# Mutating a minibinder against the tyrosine recombinase XerC

A leucine on one of XerC's helices stands out at this site, with a cluster of the binder's small and branched hydrophobic side chains gathered around it. XerC is a bacterial tyrosine recombinase, and the binder is a helical miniprotein of 68 residues. Everything said here about structures and binding comes from computed predictions, with nothing measured.

Target sequence: MAEAAQIQSVLSESIDRYLDFLEFEGHFSPLTVRNYTLYLKRILGFISKKVQKPKISDISASVIEDYKKDLAKMGLSTKTLGFHLIALRSFLKWERRKGVKTLNAEEVLVPKTASSKMDFLSGEDVEKLMNAPDLKTVQGKRDKAIMELLYSTGLRVSELANLDRDNIDFIKKEIIIVSTGKKQRFIFLSLRALGWIENYLKSRKDGGKPLFIHHKGSTNGNTRLTVRSIQRAILKYKKKAAIKSEVTPKTLRSSFAVDLLMAGADTRSVQKMLGHKNISTTQIYTHVTNKQPRNINETFHGKGGKD

Starting binder: SFEDIDEAILKVLGGENENGVEIAQLVLENMSKESLEEMEGLIRNQDKYPISEDRKERVLKFIKELLS

The two are predicted to dock like this:
């Protein structure tokens, strides 16, 4: 029995107008529009089984609770159920901005586990990882400097691999990055990261341009370290440190980003301590004025990372 | 924990830190595509934090670029 309500109803037409808005005016990505289409058409189908030619007002709190149960019966995960409800909230809010009487979007309760996680390391695991390299070897000094740099700057592993010695300004405590087709950007370095970079460079016997090089084998000697080699080294140190969590260059970068976010989200505490803007933000972006953190005992990121 | 990250992003975007968009962008570029889709919806639909239209537009444009 074909559902005539899915062909023409007030609700169906409203959803179609919303999807057109998302696609052509709303700045939603094509994937998001595709997914919202799926989610909203599914609830339209659910309501159409209960109500002939449904209206937007037929979206009630009780209908939503029944819909949640229906989605669970279909075997959808709690995460996927959450995506459906987020799309519904977006639709209801858009209709209300147009003056249409609808259920308040805040009455559409999204399950607590709807958010996808970003992998990051605990402070304890970061310290275990950072202490895993054997500092008696030139390779261990290199790998220590690499991981300290990844964690303290948020550099992509490809950016780090492409660094040259002269990209490090030891006086200004900065890295100079030139992105493809972009202007230079400056990233401030913690005293900790600078110290480990300097410790590694003192153990180098070559004058080679790359900051990080292979130290093993005649076939790879003194050539620029590859992204793959950095990834393998980090995996080795994860295993040596007996860290159960996933550890990759991305995970280290994610851990830095979370630390920066939490520092930035607590503006009262951070601003009072620094007297200025967040130091980590200054390290990531170019500033035209003196932004060096003269009045803190260490860079914000280097406060021991465990505050 | 993930809810804490989502909340923190919204709080930073709605706060007084003038680098709030740049902080959010750094976090967002480390998120999975599924998390970015969810975050896009949350930024558009939440009313708890007073995110300016300029900041909202900048962050949503960045998410669109990450998803493309």
């Amino acid at each position: 029995m074909a559902e005539a309500a899915q062909i023409q109803s007030v609700l169906s037409e409203s959803i179609d107008r919303y999807l057109d808005f998302l696609e052509f005016e709303g700045h939603f990505s094509p994937l998001t529009v595709r997914n919202y289409t799926l989610y909203l058409k599914r609830i339209l189908g659910f309501i159409s089984k209960k109500v002939q030619k449904p209206k937007i007002s037929d979206i009630s709190a009780s209908v939503i609770e029944d819909y949640k149960k229906d989605l669970a019966k279909m075997g959808l995960s709690t995460k996927t159920l959450g995506f459906h409800l987020i799309a519904l909230r977006s639709f209801l809010k858009w209709e209300r901005r147009k003056g249409v009487k609808t259920l308040n979007a805040e009455e559409v309760l999204v399950p607590k586990t709807a958010s996808s996680k970003m992998d990051f390391l605990s402070g304890e695991d970061v310290e275990k990882l950072m202490n895993a390299p054997d500092l008696k070897t030139v390779q261990g000094k290199r790998d220590k400097a690499i991981m300290e740099l990844l964690y303290s700057t948020g550099l992509r592993v490809s950016e780090l691999a492409n660094l040259d010695r002269d990209n490090i300004d030891f006086i200004k405590k900065e890295i100079i990055i030139v992105s493809t087709g972009k202007k230079q950007r400056f990233i401030f370095l913690s005293l900790r990261a600078l110290g480990w970079i300097e410790n590694y460079l003192k153990s180098r016997k070559d004058g080679g341009k790359p900051l990080f090089i292979h130290h093993k084998g005649s076939t790879n000697g003194n050539t620029r370290l590859t992204v793959r080699s950095i990834q393998r080294a980090i995996l080795k140190y994860k295993k040596k440190a007996a860290i159960k969590s996933e550890v990759t260059p991305k995970t280290l970068r994610s851990s830095f980003a979370v630390d920066l976010l939490m520092a930035g989200a607590d503006t009262r505490s951070v601003q009072k301590m620094l007297g200025h803007k967040n130091i980590s933000t200054t390290q990531i972006y170019t500033h035209v004025t003196n932004k060096q953190p003269r009045n803190i005992n260490e860079t914000f990121h280097g406060k021991g990372g465990k505050d | 924990s993930f809810e804490d990250i989502d909340e923190a992003i919204l709080k930073v975007l709605g706060g007084e830190n003038e680098n709030g968009v740049e902080i959010a962008q750094l976090v967002l570029e480390n998120m999975s595509k599924e998390s970015l889709e969810e975050m896009e919806g949350l930024i558009r639909n939440q009313d708890k934090y007073p995110i300016s239209e300029d900041r909202k537009e900048r962050v949503l444009k960045f998410i669109k670029e990450l998803l493309s």

That leucine is target L261, which meets binder helices 1 and 2. Binder helix 3 covers another surface, including target F83, I86 and K93. All mutations are in the binder, and each variant is compared with its parent, the best design up to that point.

## E3W and A8V

The variant with E3W and A8V ranks worse and is dropped. In the parent, A8 in helix 1 rests against target L261 and M262, while loop residue E3 only grazes target K112 and T113. The variant has no reliable pose to inspect. Valine may crowd a spot that suits alanine, but the bulky tryptophan could equally be responsible.

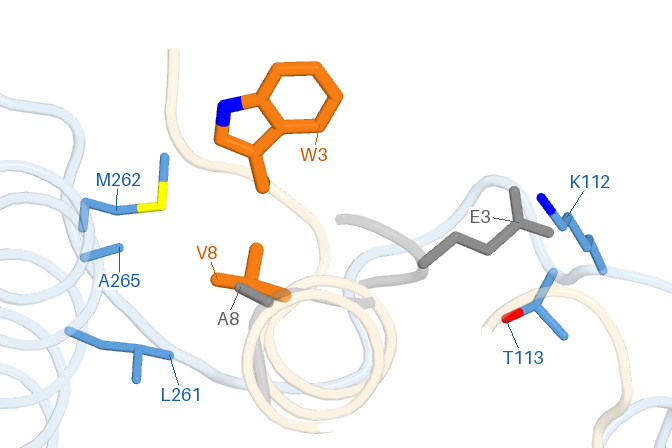
A8V and E3W near target K112, T113, L261 and M262, with old side chains gray, new ones orange and target residues blue. Throughout, dashed lines are the polar contacts of just the one model drawn; the discussion ignores those that don't recur across predictions.

## E16D and N45D

E16D with N45D is predicted to improve binding, and both are kept. Loop position 16 makes no lasting target contact in either form. In helix 3, N45 lies against target S90 and K93; D45 retains the backbone hydrogen bond to K93 and adds salt bridges to target R89 and K93. A carboxylate beside these basic residues is the likely source of the gain.

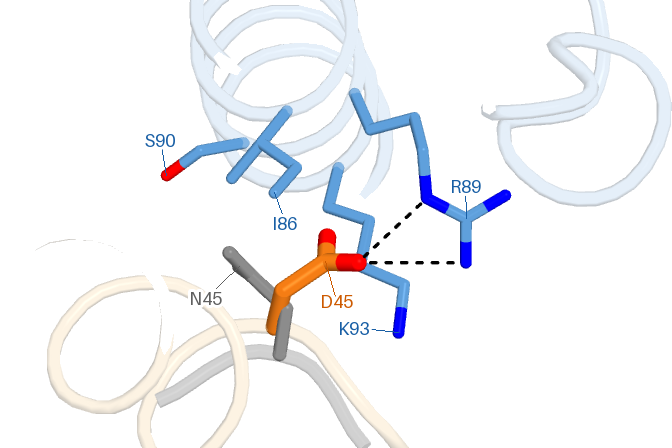
N45D with target I86, R89, S90 and K93.

## D4Y, I5K and V27I

With D4Y, I5K and V27I, predicted affinity is far lower, so the parent stays. Loop residue D4 hardly reaches target M262, but I5 in helix 1 contacts target F120, and V27 in helix 2 sits among target M118, A257 and L261. The variant cannot be placed with confidence. A charge on a hydrophobic contact, or extra bulk in a snug one, could explain the loss.

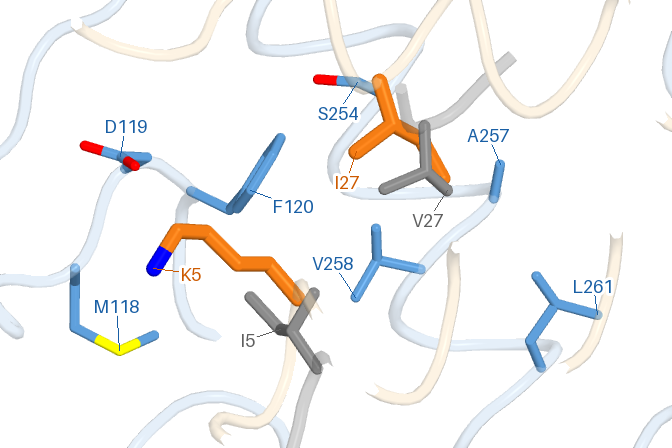
V27I and I5K with target M118, F120, A257 and L261.

## N30F and G41A

The predicted effect of N30F plus G41A is positive, making this the new parent. N30 in helix 2 touches target M118 and S254 and hydrogen-bonds to R253. Phenylalanine gives up that bond but spreads across target M118, K250, R253, S254 and A257. In helix 3, A41 settles against target I86, which glycine only brushed. Both plausibly improve packing, and alanine also favors a helix more than glycine does.

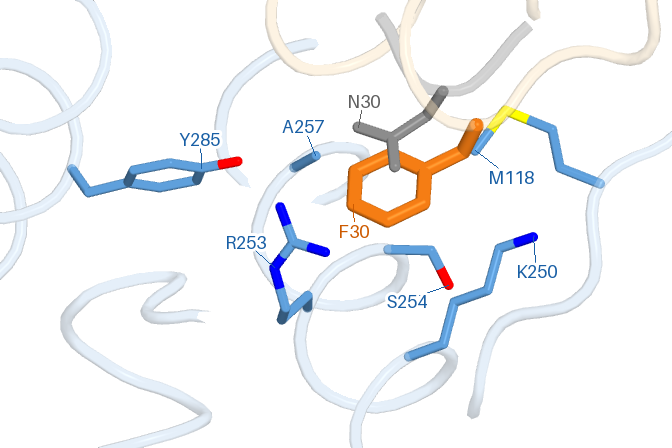
N30F among target M118, K250, R253, S254 and A257.

## L26Y and E37M

L26Y and E37M leave predicted affinity about the same and are not kept. Position 26 in helix 2 moves from target T281 and Y285 to F256, A257, I284 and V288. Position 37 in helix 3 exchanges a hydrogen bond to target N35 for contact with target T32. Binder D45 also loses its salt bridges, so new packing may be offset by lost polar interactions.

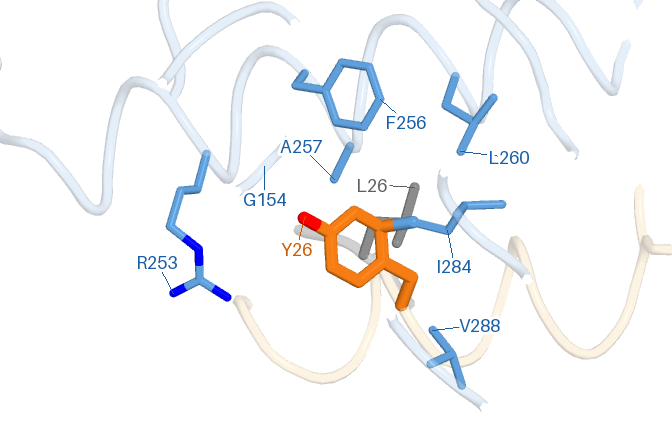
L26Y with target F256, A257, I284 and V288.

## V12L, I23L and E40S

Combining V12L, I23L and E40S is predicted to impair binding severely, and the parent stands. V12 in helix 1 rests on target L261 and A265, whereas leucine only skims L261 and G264. Position 23 in helix 2 keeps target L261 but trades I284 for L260. In helix 3, serine loses E40's contact with target F28 and its hydrogen bond to target T32. The pose shifts, perhaps because the leucines fit differently, though the loss at position 40 could matter as much.

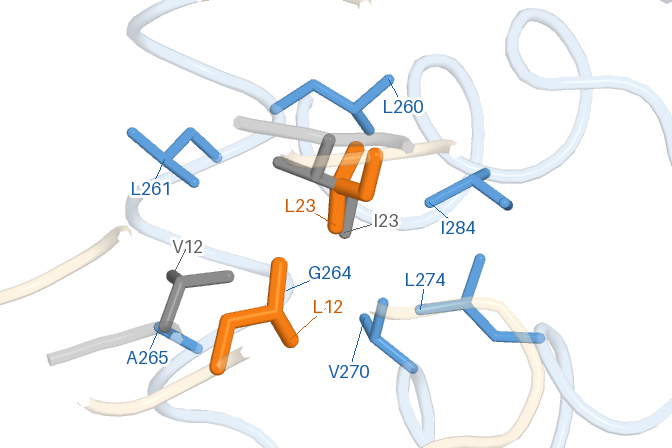
I23L and V12L with target L260, L261, G264, A265 and I284.

## F2K and E38K

The F2K and E38K variant ranks about level with the parent, which is retained. Loop position 2 lets go of target M262. In helix 3, K38 loses the salt bridge to target K79, stays against F83, and hydrogen-bonds to target T113 and the A114 backbone. The charge reversal appears tolerated, possibly because new bonds replace the old one.

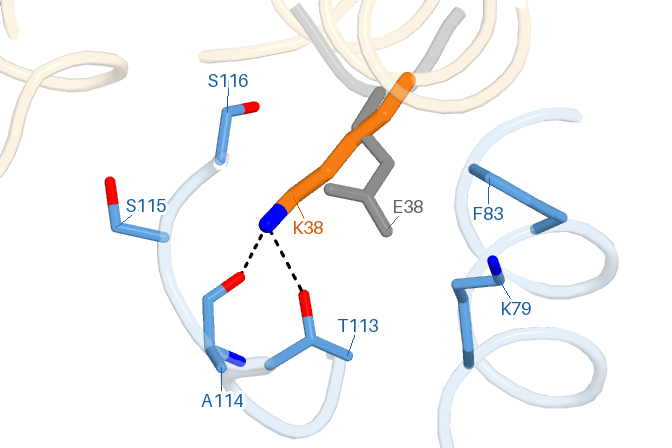
E38K with target K79, F83, T113 and A114.

## M31Y, E38Y and L67R

M31Y, E38Y and L67R together give higher predicted affinity, and all carry forward. Loop residue M31 has no stable partner, while Y31 reaches target S116 and M118. Y38 gives up the salt bridge and lies over target K79, G82 and F83, where glycine's lack of a side chain may leave room for a ring. In helix 4, R67 loses leucine's contact with target S29 and just brushes target L31. The tyrosines look like the useful changes, but the pose also moves and neither is tested alone.

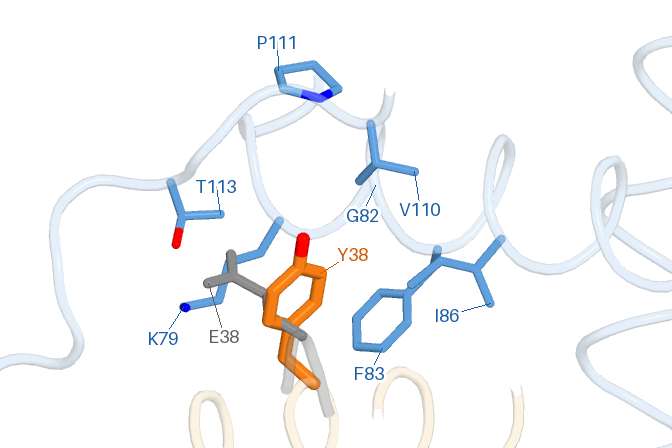
E38Y with target K79, G82, F83 and I86.

## L26M, Q46N and K48E

The variant carrying L26M, Q46N and K48E ranks better and becomes the parent. M26 keeps leucine's contacts with target F256 and A257 and extends to L260 and H287. In the loop, Q46 only grazes target K93, and neither N46 nor either residue at 48 holds onto the target. Methionine's flexible reach is the most visible explanation, although indirect loop effects remain possible.

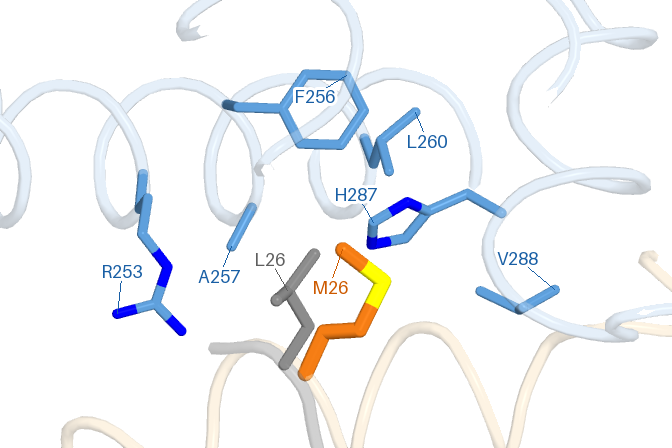
L26M with target F256, A257, L260 and H287.

## E18L and R44Y

For E18L with R44Y, the predicted effect is strongly negative, and both are discarded. Loop residue E18 hydrogen-bonds to target Y285. R44 in helix 3 bonds to the backbone of target H27 and leans on target F28. No dependable pose emerges for the variant. Leucine's side chain cannot hydrogen-bond, and tyrosine probably cannot reproduce arginine's geometry.

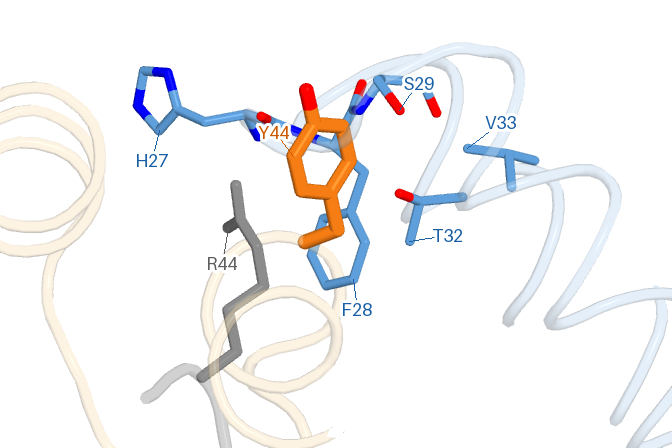
R44Y, laid onto the parent's pose, near target H27, F28 and S29.

## I9E, N19L and R67Y

I9E, N19L and R67Y produce a variant that ranks far worse, leaving the parent in place. In that parent, I9 in helix 1 contacts target L261, loop residue N19 nestles against target I284, Y285 and V288, and R67 is peripheral. The variant's placement is uncertain. A carboxylate beside target L261 is a reasonable suspect, as is a disturbed loop at binder position 19.

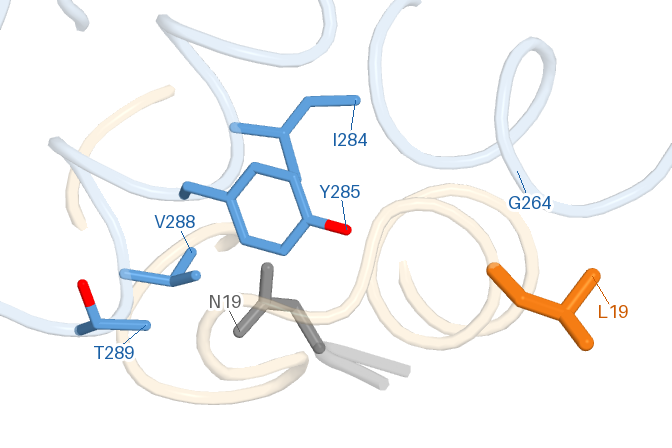
N19L, superimposed on the parent's pose, near target I284, Y285 and V288.

## F2Y and V12R

The predicted effect of F2Y and V12R is roughly neutral, so neither is adopted. Y2 keeps target F120 and swaps M262 for A114. R12 loses valine's contacts with target G264 and A265, but still touches L261 and hydrogen-bonds to the L260 and L261 backbone. The binder shifts, and its D4 and D6 lose hydrogen bonds to target S115 and the S116 backbone, which may cancel any gain.

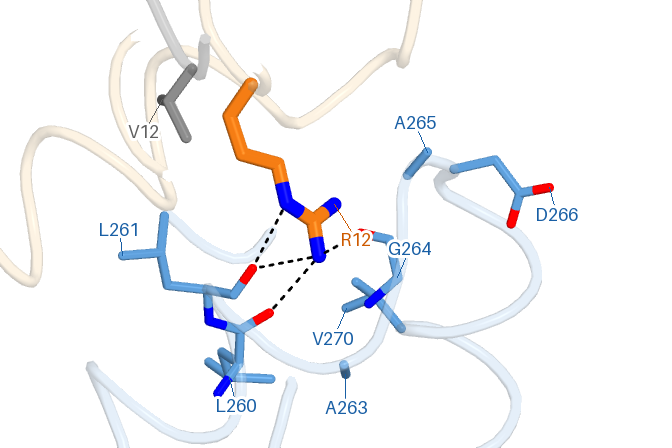
V12R with target L260, L261, G264 and A265.

## E7V and D45S

E7V with D45S is predicted to impair binding and is set aside. Position 7 in helix 1 scarcely reaches target K112 either way. S45 makes backbone hydrogen bonds to target R89 and K93 but cannot form aspartate's salt bridges. Together with the N45D variant, this suggests that negative charge matters here.

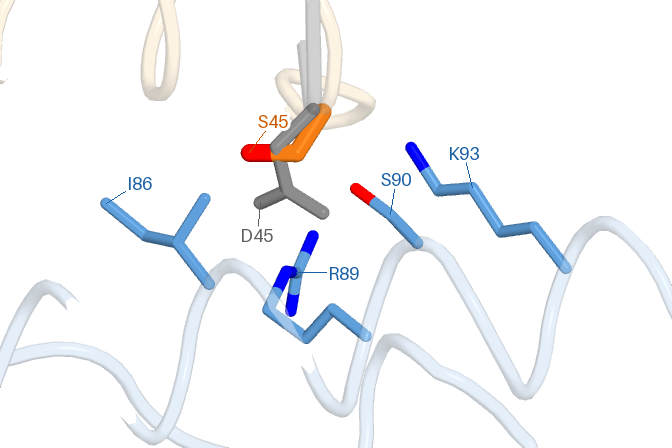
D45S with target I86, R89, S90 and K93.

## F30D and R67K

After F30D and R67K, predicted affinity is much lower, and the parent is unchanged. D30 keeps target M118, forms a salt bridge to R253 and hydrogen-bonds to S254, but loses the ring's broad packing. Position 67 goes from marginal contact to nothing steady, and binder D4 and D6 lose hydrogen bonds. Polar bonds at position 30 seem a poor substitute for aromatic coverage, perhaps because burying a carboxylate is costly.

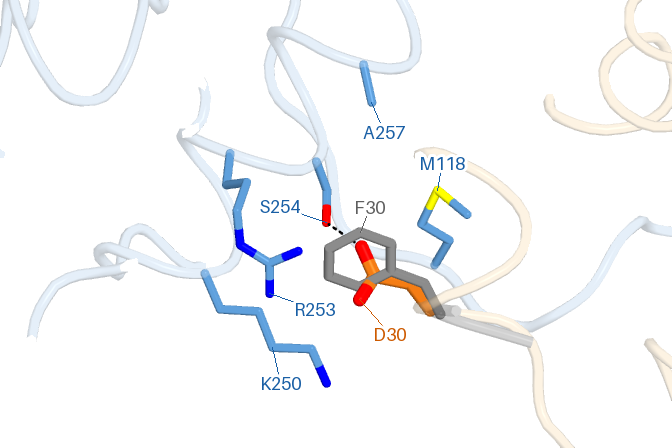
F30D among target M118, K250, R253, S254 and A257.

## The resulting design

The best design carries E16D, L26M, N30F, M31Y, E38Y, G41A, N45D, Q46N, K48E and L67R. It ranks far better than the start, and its interface is predicted with confidence.

Final binder: SFEDIDEAILKVLGGDNENGVEIAQMVLEFYSKESLEYMEALIRDNDEYPISEDRKERVLKFIKELRS

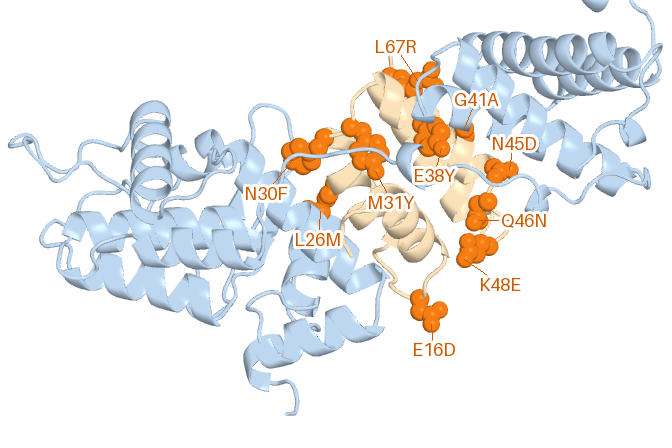
The final complex, with the target pale blue, the binder pale orange and side chains that differ from the start as orange spheres.

## What XerC wants from a binder

Because the mutations come in groups, individual preferences are inferences. The predictions favor a hydrophobic face around target M118, F120, A257 and L261, supplied by binder I5, A8, I9, V12, I23 and V27. Beside it, they favor flexible methionine at binder position 26 and aromatic rings at 30 and 31.

On binder helix 3, the favored pattern is tyrosine at 38 over target G82 and F83, alanine at 41 against target I86, and aspartate at 45 beside target R89 and K93. The hydrogen bonds from binder E18 and R44 also look worth preserving.

The predictions disfavor variants that put charges at binder positions 5, 9 or 30, enlarge A8 or V27, or remove the charge at 45. Added hydrophobicity is no general remedy: the better-ranked designs extend their packing while keeping polar side chains where the target offers partners for them.